Target, an SRPBCC domain-containing protein from a Rhodothermaceae bacterium: MFGIYHDVVLDIAPAKVFTAFSTETGLNSWWTDRCKADRRIGGTYEFYFDPDYHWSAEVIELTESKQITWIFTQADRDWTGTKLSFNLIHSDGKLLLRMEHTGWKARNHHFRHSSYWWAQYLRKLKESLVTTPE

Starting binder, a nanobody: QVQLQESGGGLVQPGGSLRLSCSASGSTKHIDIMGWYRQALGKQRELVANISLFGSTNYIDSVKGRFTISRDNAKNMVYLQMNSLKPEDTAVYFCNAIKILFPVEGAIFDYWGQGTQVTVSS

Here is the predicted structure of the unmutated complex.
Amino acid sequence: MFGIYHDVVLDIAPAKVFTAFSTETGLNSWWTDRCKADRRIGGTYEFYFDPDYHWSAEVIELTESKQITWIFTQADRDWTGTKLSFNLIHSDGKLLLRMEHTGWKARNHHFRHSSYWWAQYLRKLKESLVTTPE
Amino acid sequence: QVQLQESGGGLVQPGGSLRLSCSASGSTKHIDIMGWYRQALGKQRELVANISLFGSTNYIDSVKGRFTISRDNAKNMVYLQMNSLKPEDTAVYFCNAIKILFPVEGAIFDYWGQGTQVTVSS
Repeated sequence: MFGIYHDVVLDIAPAKVFTAFSTETGLNSWWTDRCKADRRIGGTYEFYFDPDYHWSAEVIELTESKQITWIFTQADRDWTGTKLSFNLIHSDGKLLLRMEHTGWKARNHHFRHSSYWWAQYLRKLKESLVTTPE
Repeated sequence: QVQLQESGGGLVQPGGSLRLSCSASGSTKHIDIMGWYRQALGKQRELVANISLFGSTNYIDSVKGRFTISRDNAKNMVYLQMNSLKPEDTAVYFCNAIKILFPVEGAIFDYWGQGTQVTVSS
């Protein structure tokens, strides 16, 4: 099993960052075109990407303003069964956003492509938070 | 899904300037690269300039120093400032956008505007 790992240093309040990756409005601001979020352990997130893509994941870990983990239950053959986590870590007076996307069966083209685009989308997330008034 | 609308073309004398604008509408969240291509009569469409979401630019050699591409992500706009225009710049200019649907493998979409004519008098 293989994983994708990215760390992003932030100077933003943890609750604001957590809102960006855990709520419908938050996810829609940088990643999804539409999202339905049942934000509880065992809850289902529905991720929509226009025009016709609908993926689903179940929340398996959740600590408010700290971390969320999903397991993908309905996606494509590569993402289904993978786990995605976002963790907020305090280190040396800084906030670290740690993204892990694990359980990949192979380091195929889609894995390498996802590794690159995760970095780009995390940059979109970071820049949207820096430019948004509180 | 994504509609592109160009404006700013026209007739201009050699040495003159024009500014092209392109507005993107519809499902624009996943647009990564925007740019301008041109097609002169009897020739293949060629890249003029492009700009990434984060501001990295590329230009063909024949326009470097004369043309400037810029982008306003909040308005979903891309601009091409064309200075010191030459007769060889005469062409139909097309706005282009490349959309990448992360996380979907192979979901890469090209969108094209209708084109705007730029004519530099000979």

Residues are numbered sequentially along each chain, not by an antibody scheme. The site on the target is rich in aromatics: W31, W117, W118 and Y121 in helices, F49, Y53 and W55 in strands, and W79 in a loop. Around them lie acidic D33, D50, D76 and D78, and basic R123 and K124. The nanobody meets this surface mainly through its three binding loops, CDR1, CDR2 and CDR3.

All structures and binding effects here are predictions from modelled interfaces, not measurements. Each trial mutates the working design, the best nanobody so far, and is compared with it.

Q: What does P103R+V104L do in CDR3?

A: It ranks far worse. The binder's P103 lies against target W31, F49, W55 and W79, and its V104 against target Y53. The mutant cannot be placed on the target with confidence, so its contacts are unknown. A long, charged arginine may suit those rings poorly, but the leucine could also contribute.

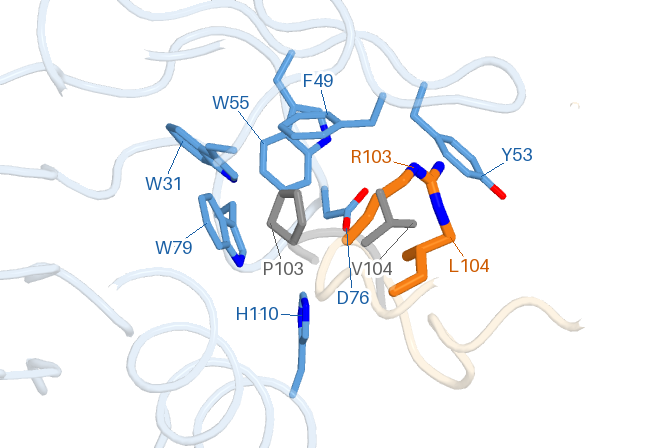
P103R+V104L near target W31, F49, Y53, W55 and W79, with old side chains in gray, new ones in orange and target residues in blue. The close-ups each come from a single predicted structure, whose polar contacts are dashed; the text follows the consensus of the predictions, so the two can differ.

Q: How does S27Y+P103V fare?

A: It comes out ahead in the prediction and becomes the working design. In CDR1, serine touches only target D50, while tyrosine also reaches target D33 and P51. Valine keeps all of proline's aromatic neighbors. The backbone hydrogen bond to target H110 passes from binder position 103 to F102, and the binder's K99 gains a salt bridge with target D50. Either mutation, or both, could supply the gain.

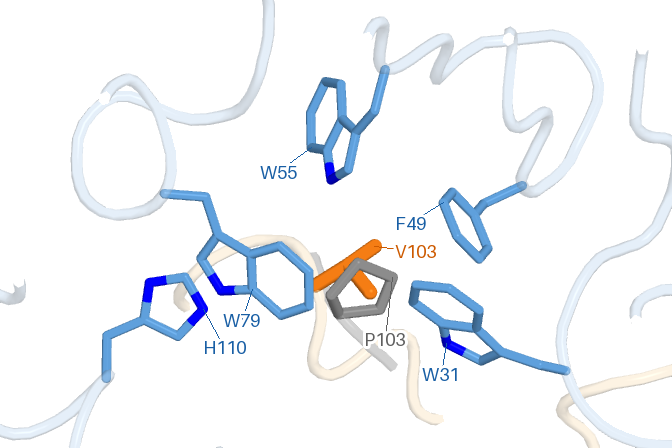
P103V among target W31, F49, W55 and W79.

Q: What follows from V104N?

A: Computed binding goes down. In the working design, this CDR3 valine rests on target Y53 and W55. Asparagine keeps Y53 and hydrogen-bonds to target D76, but leaves W55. The new bond apparently does not repay the lost nonpolar contact, though CDR1 contacts also shift.

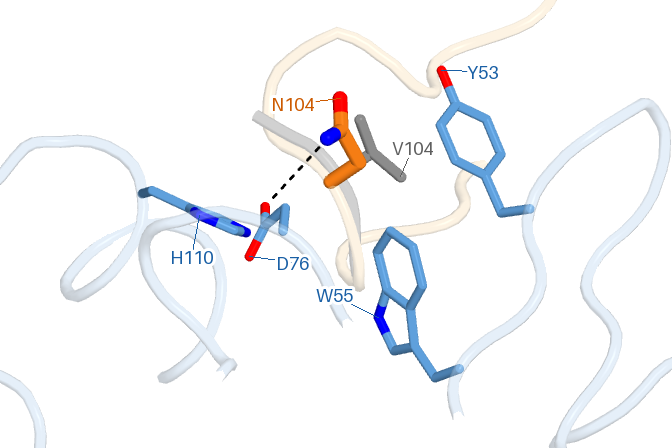
V104N with target Y53, W55 and D76.

Q: What about F54E+F102L, in CDR2 and CDR3?

A: The calculation strongly disfavors it. The binder's F54 lies along target R123, K124 and E127, whereas glutamate makes only a salt bridge to R123. Leucine keeps F102's neighbors, target W79, S114, W117, W118 and Y121, and adds W31. Lost packing at 54 is a plausible cost, and leucine may fill the aromatic cluster less well, but the two effects cannot be separated.

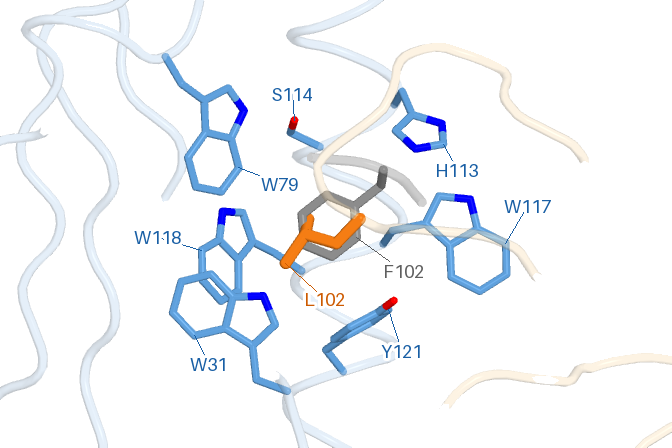
F102L among target W31, W79, W117, W118 and Y121.

Q: Where does L53E+F54L, both in CDR2, leave the design?

A: It is less likely to bind, by the model. Glutamate replaces leucine's packing against target K124 with a salt bridge, and L54 touches the same target residues as the phenylalanine. These contacts do not clearly explain the drop. An exposed salt bridge competes with water, so it may be worth less than the packing it replaces.

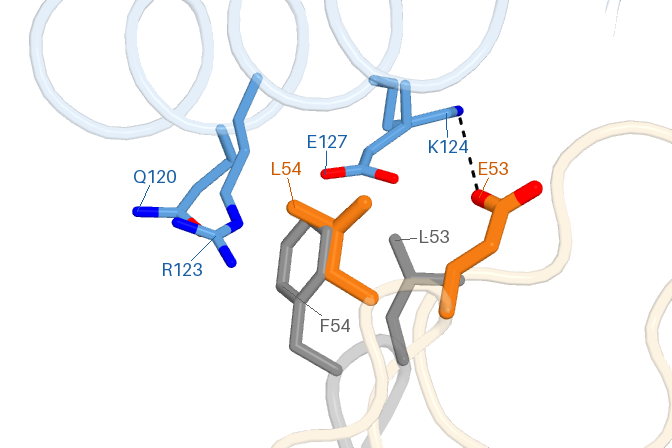
L53E+F54L beside target R123, K124 and E127.

Q: How does CDR1 respond to Y27S+H30F?

A: The pair ranks worse. Serine hydrogen-bonds to target D50 but gives up the tyrosine's wider contact, and the binder's K99 loses its salt bridge. The binder's H30 hydrogen-bonds to target D33, Y121 and the W31 backbone. Phenylalanine has no ring nitrogens for such bonds and settles against target W30, W31, T32 and K124. Both losses may matter.

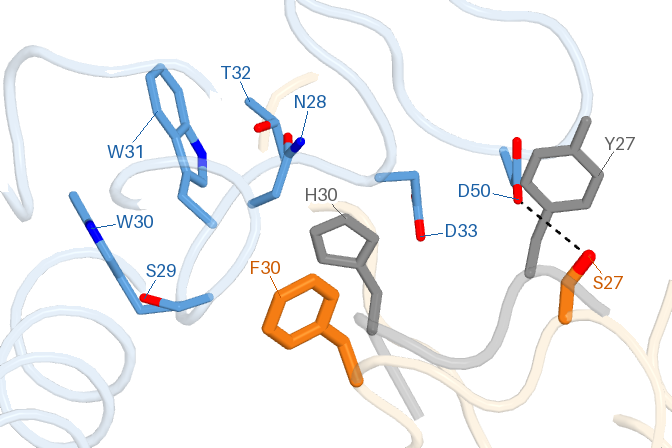
Y27S+H30F near target W30, W31, T32, D33 and D50.

Q: What does Y27Q do on its own?

A: It comes out behind in the prediction. Glutamine touches target D50 but not D33 or P51, and the salt bridge from the binder's K99 again disappears. This single change supports tyrosine at 27, probably because a broad ring covers this edge of the site better than a slim polar side chain.

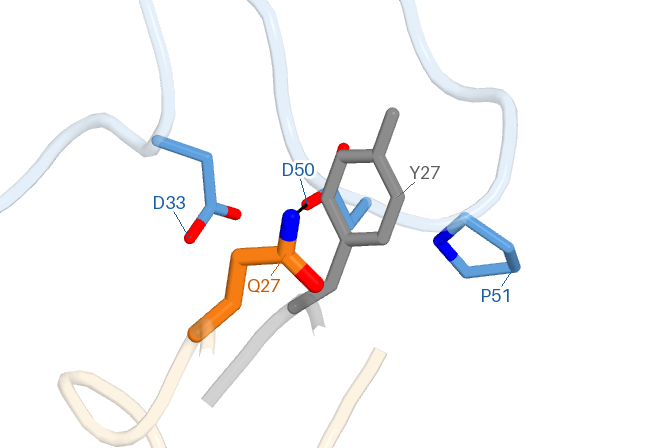
Y27Q with target D33, D50 and P51.

Q: What comes of V103F+E105V in CDR3?

A: The calculation disfavors it. Although larger than valine, F103 loses contact with target W31 while keeping F49, W55 and W79. V105 still touches target H110 but lacks glutamate's hydrogen bond to its backbone. Position 103 may prefer something compact, although the lost bond could equally be responsible.

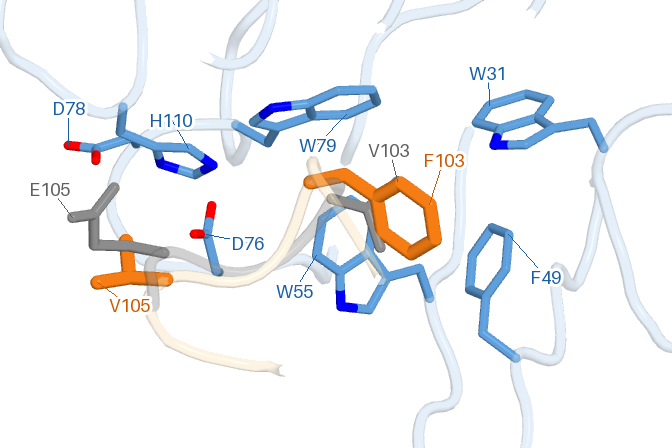
V103F+E105V near target W31, F49, W55, W79 and H110.

Q: What happens with F54Y+Y111F?

A: Computed binding goes down sharply. Tyrosine in CDR2 gains a hydrogen bond to the backbone of target Q120 and keeps R123 and E127, but no longer lies against K124. Binder position 111, in CDR3, has no lasting target contact in either form. The contacts hardly account for so large a drop, and an indirect effect on loop shape is possible.

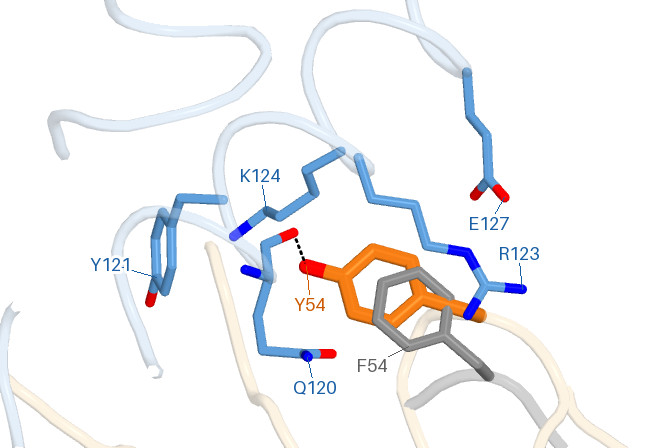
F54Y beside target Q120, R123, K124 and E127.

Q: How does L53Q+F102D compare?

A: It ranks worse. Q53 only grazes target W117 and K124. D102 retains the backbone hydrogen bond to target H110, but of phenylalanine's packing partners it keeps only W117. A small charged group among aromatic rings is a likely liability, though the looser CDR2 contact may add to it.

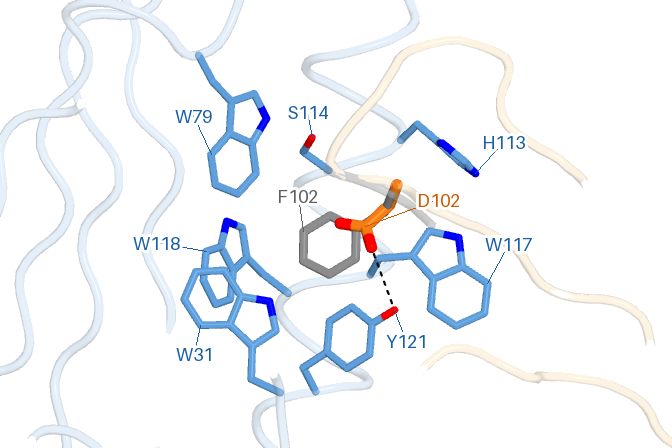
F102D among target W79, W117, W118 and Y121.

Q: What is the effect of D32K+F102L?

A: This design is less likely to bind, by the model. In CDR1, aspartate touches only target W117, while lysine also packs against and hydrogen-bonds to target Y121. Leucine keeps most of F102's contacts but misses target S114. Elsewhere, binder L53 leaves target K124 and binder V103 leaves target W31. Both designs carrying F102L fall behind, which hints that the ring matters, but neither isolates it.

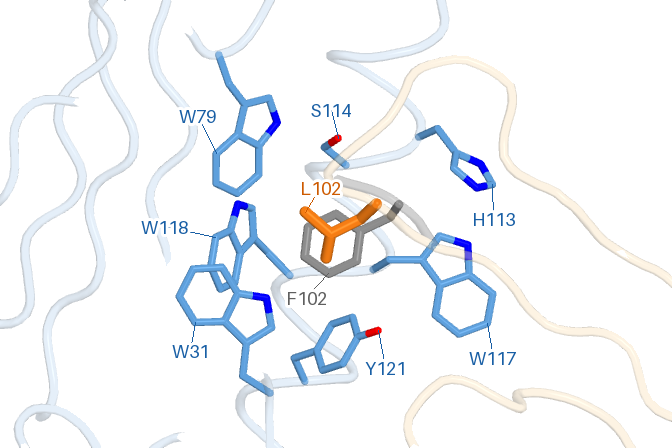
F102L with target W79, S114, W117, W118 and Y121.

Q: What does the model make of V104K+E105K?

A: It is favored by the calculation, and both CDR3 lysines join the working design. K104 keeps valine's contacts with target Y53 and W55 and adds a salt bridge to target D76. K105 stays against target H110, and its backbone hydrogen-bonds to both H110 and D76. Unlike the earlier asparagine, lysine at 104 reaches D76 without leaving W55, presumably thanks to its long hydrocarbon stem. Positive charge should suit this acidic loop, though each lysine's share is unknown.

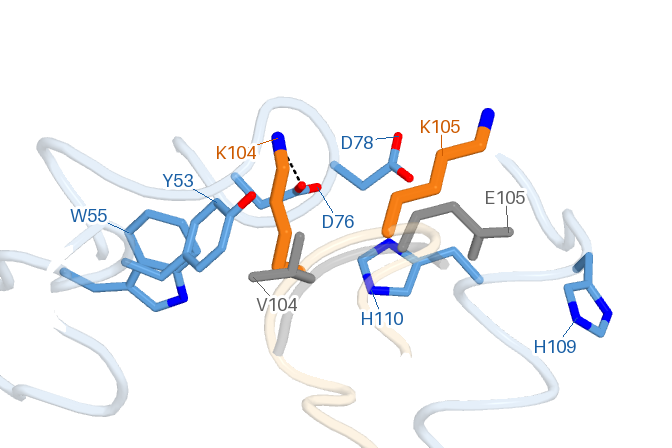
V104K+E105K near target Y53, W55, D76, D78 and H110.

Q: How does I100F+L101I turn out in CDR3?

A: It falls behind in the prediction. F100 keeps isoleucine's contact with target W117 and adds H113. I101 stays on target Y53 but trades F49 for D50, and the binder's Y27 loses target D33 and F49. Weaker coverage of F49 may outweigh the added contact.

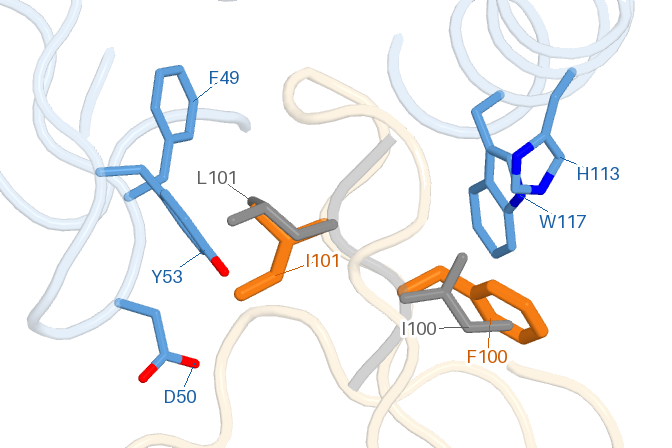
I100F+L101I with target F49, D50, Y53, H113 and W117.

Q: What does D32W do in CDR1?

A: Computed binding goes up, and the mutation is carried forward. Where aspartate touches only target W117, tryptophan spreads over W117, Q120, Y121 and K124 and hydrogen-bonds to Y121. The binder's H30 also regains a hydrogen bond to target D33. As the only mutation, it earns the credit, probably because its large ring system covers the helix face while offering a hydrogen-bond donor.

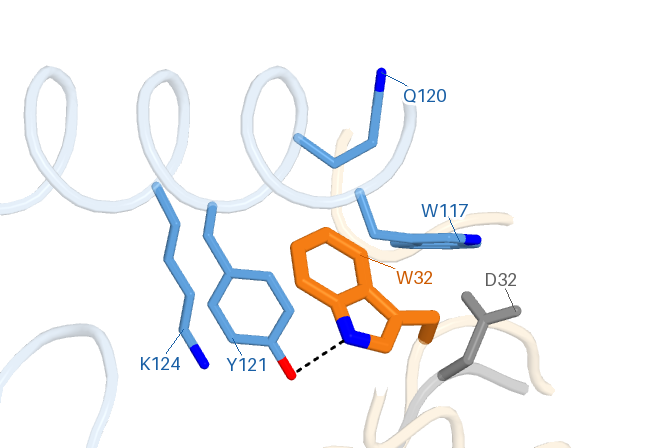
D32W against target W117, Q120, Y121 and K124.

Q: What is the result of K29R+W32V, both in CDR1?

A: It ranks worse, so the working design stands. Arginine forms a salt bridge with target D33, but position 29 loses its packing on target T32 and its backbone hydrogen bond to K124. Valine touches only target W117, as aspartate did. Uncovering the helix is the likely cost, though arginine's part is not isolated.

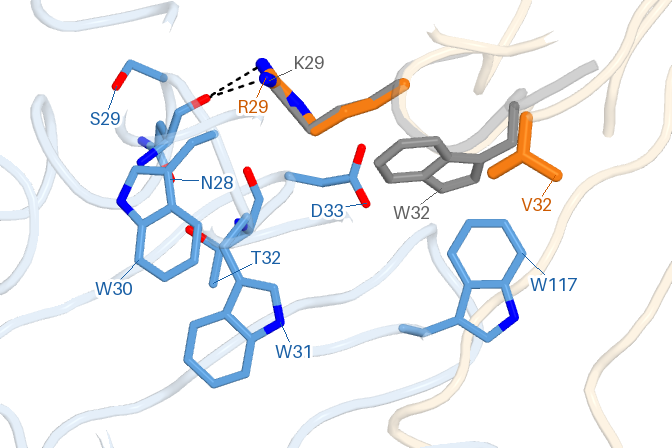
K29R+W32V near target N28, T32, D33 and W117.

The best design carries S27Y+D32W+P103V+V104K+E105K. It ranks far better than the start, and its interface is predicted with confidence.

Final sequence: QVQLQESGGGLVQPGGSLRLSCSASGYTKHIWIMGWYRQALGKQRELVANISLFGSTNYIDSVKGRFTISRDNAKNMVYLQMNSLKPEDTAVYFCNAIKILFVKKGAIFDYWGQGTQVTVSS

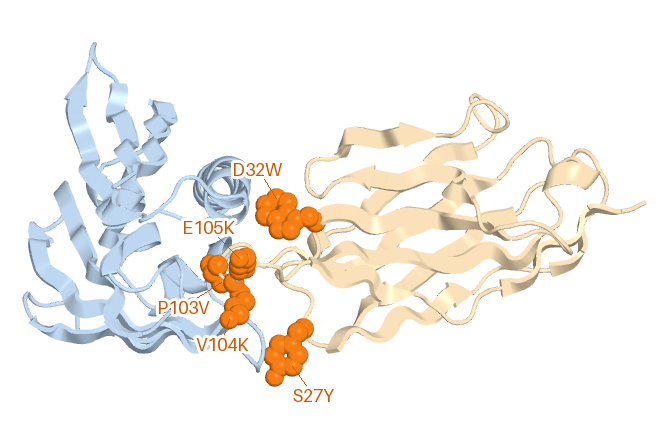
The final complex, with the target in pale blue, the binder in pale orange and side chains that differ from the start as orange spheres.

For this target, the predictions favor covering the aromatic core with nonpolar CDR3 side chains: I100 on target W117, L101 on F49 and Y53, a phenylalanine at 102 among W79, W117, W118 and Y121, and a compact valine at 103 against W31, F49, W55 and W79. They favor the lysine pair at 104 and 105 beside target D76.

In CDR1, they favor tryptophan at 32 across the target helix and tyrosine at 27 over target D50 and P51, the two choices with direct single-mutation support, along with a hydrogen-bonding histidine at 30. In CDR2, they favor keeping L53 and F54 against target K124.

The predictions argue against charge at binder positions 102 and 103, a bulky ring at 103, and small side chains at 27 or 32, although much of that evidence comes from paired mutations. They also discourage giving up packing to gain a hydrogen bond or salt bridge. Polar contacts look most useful here when the packing is kept as well.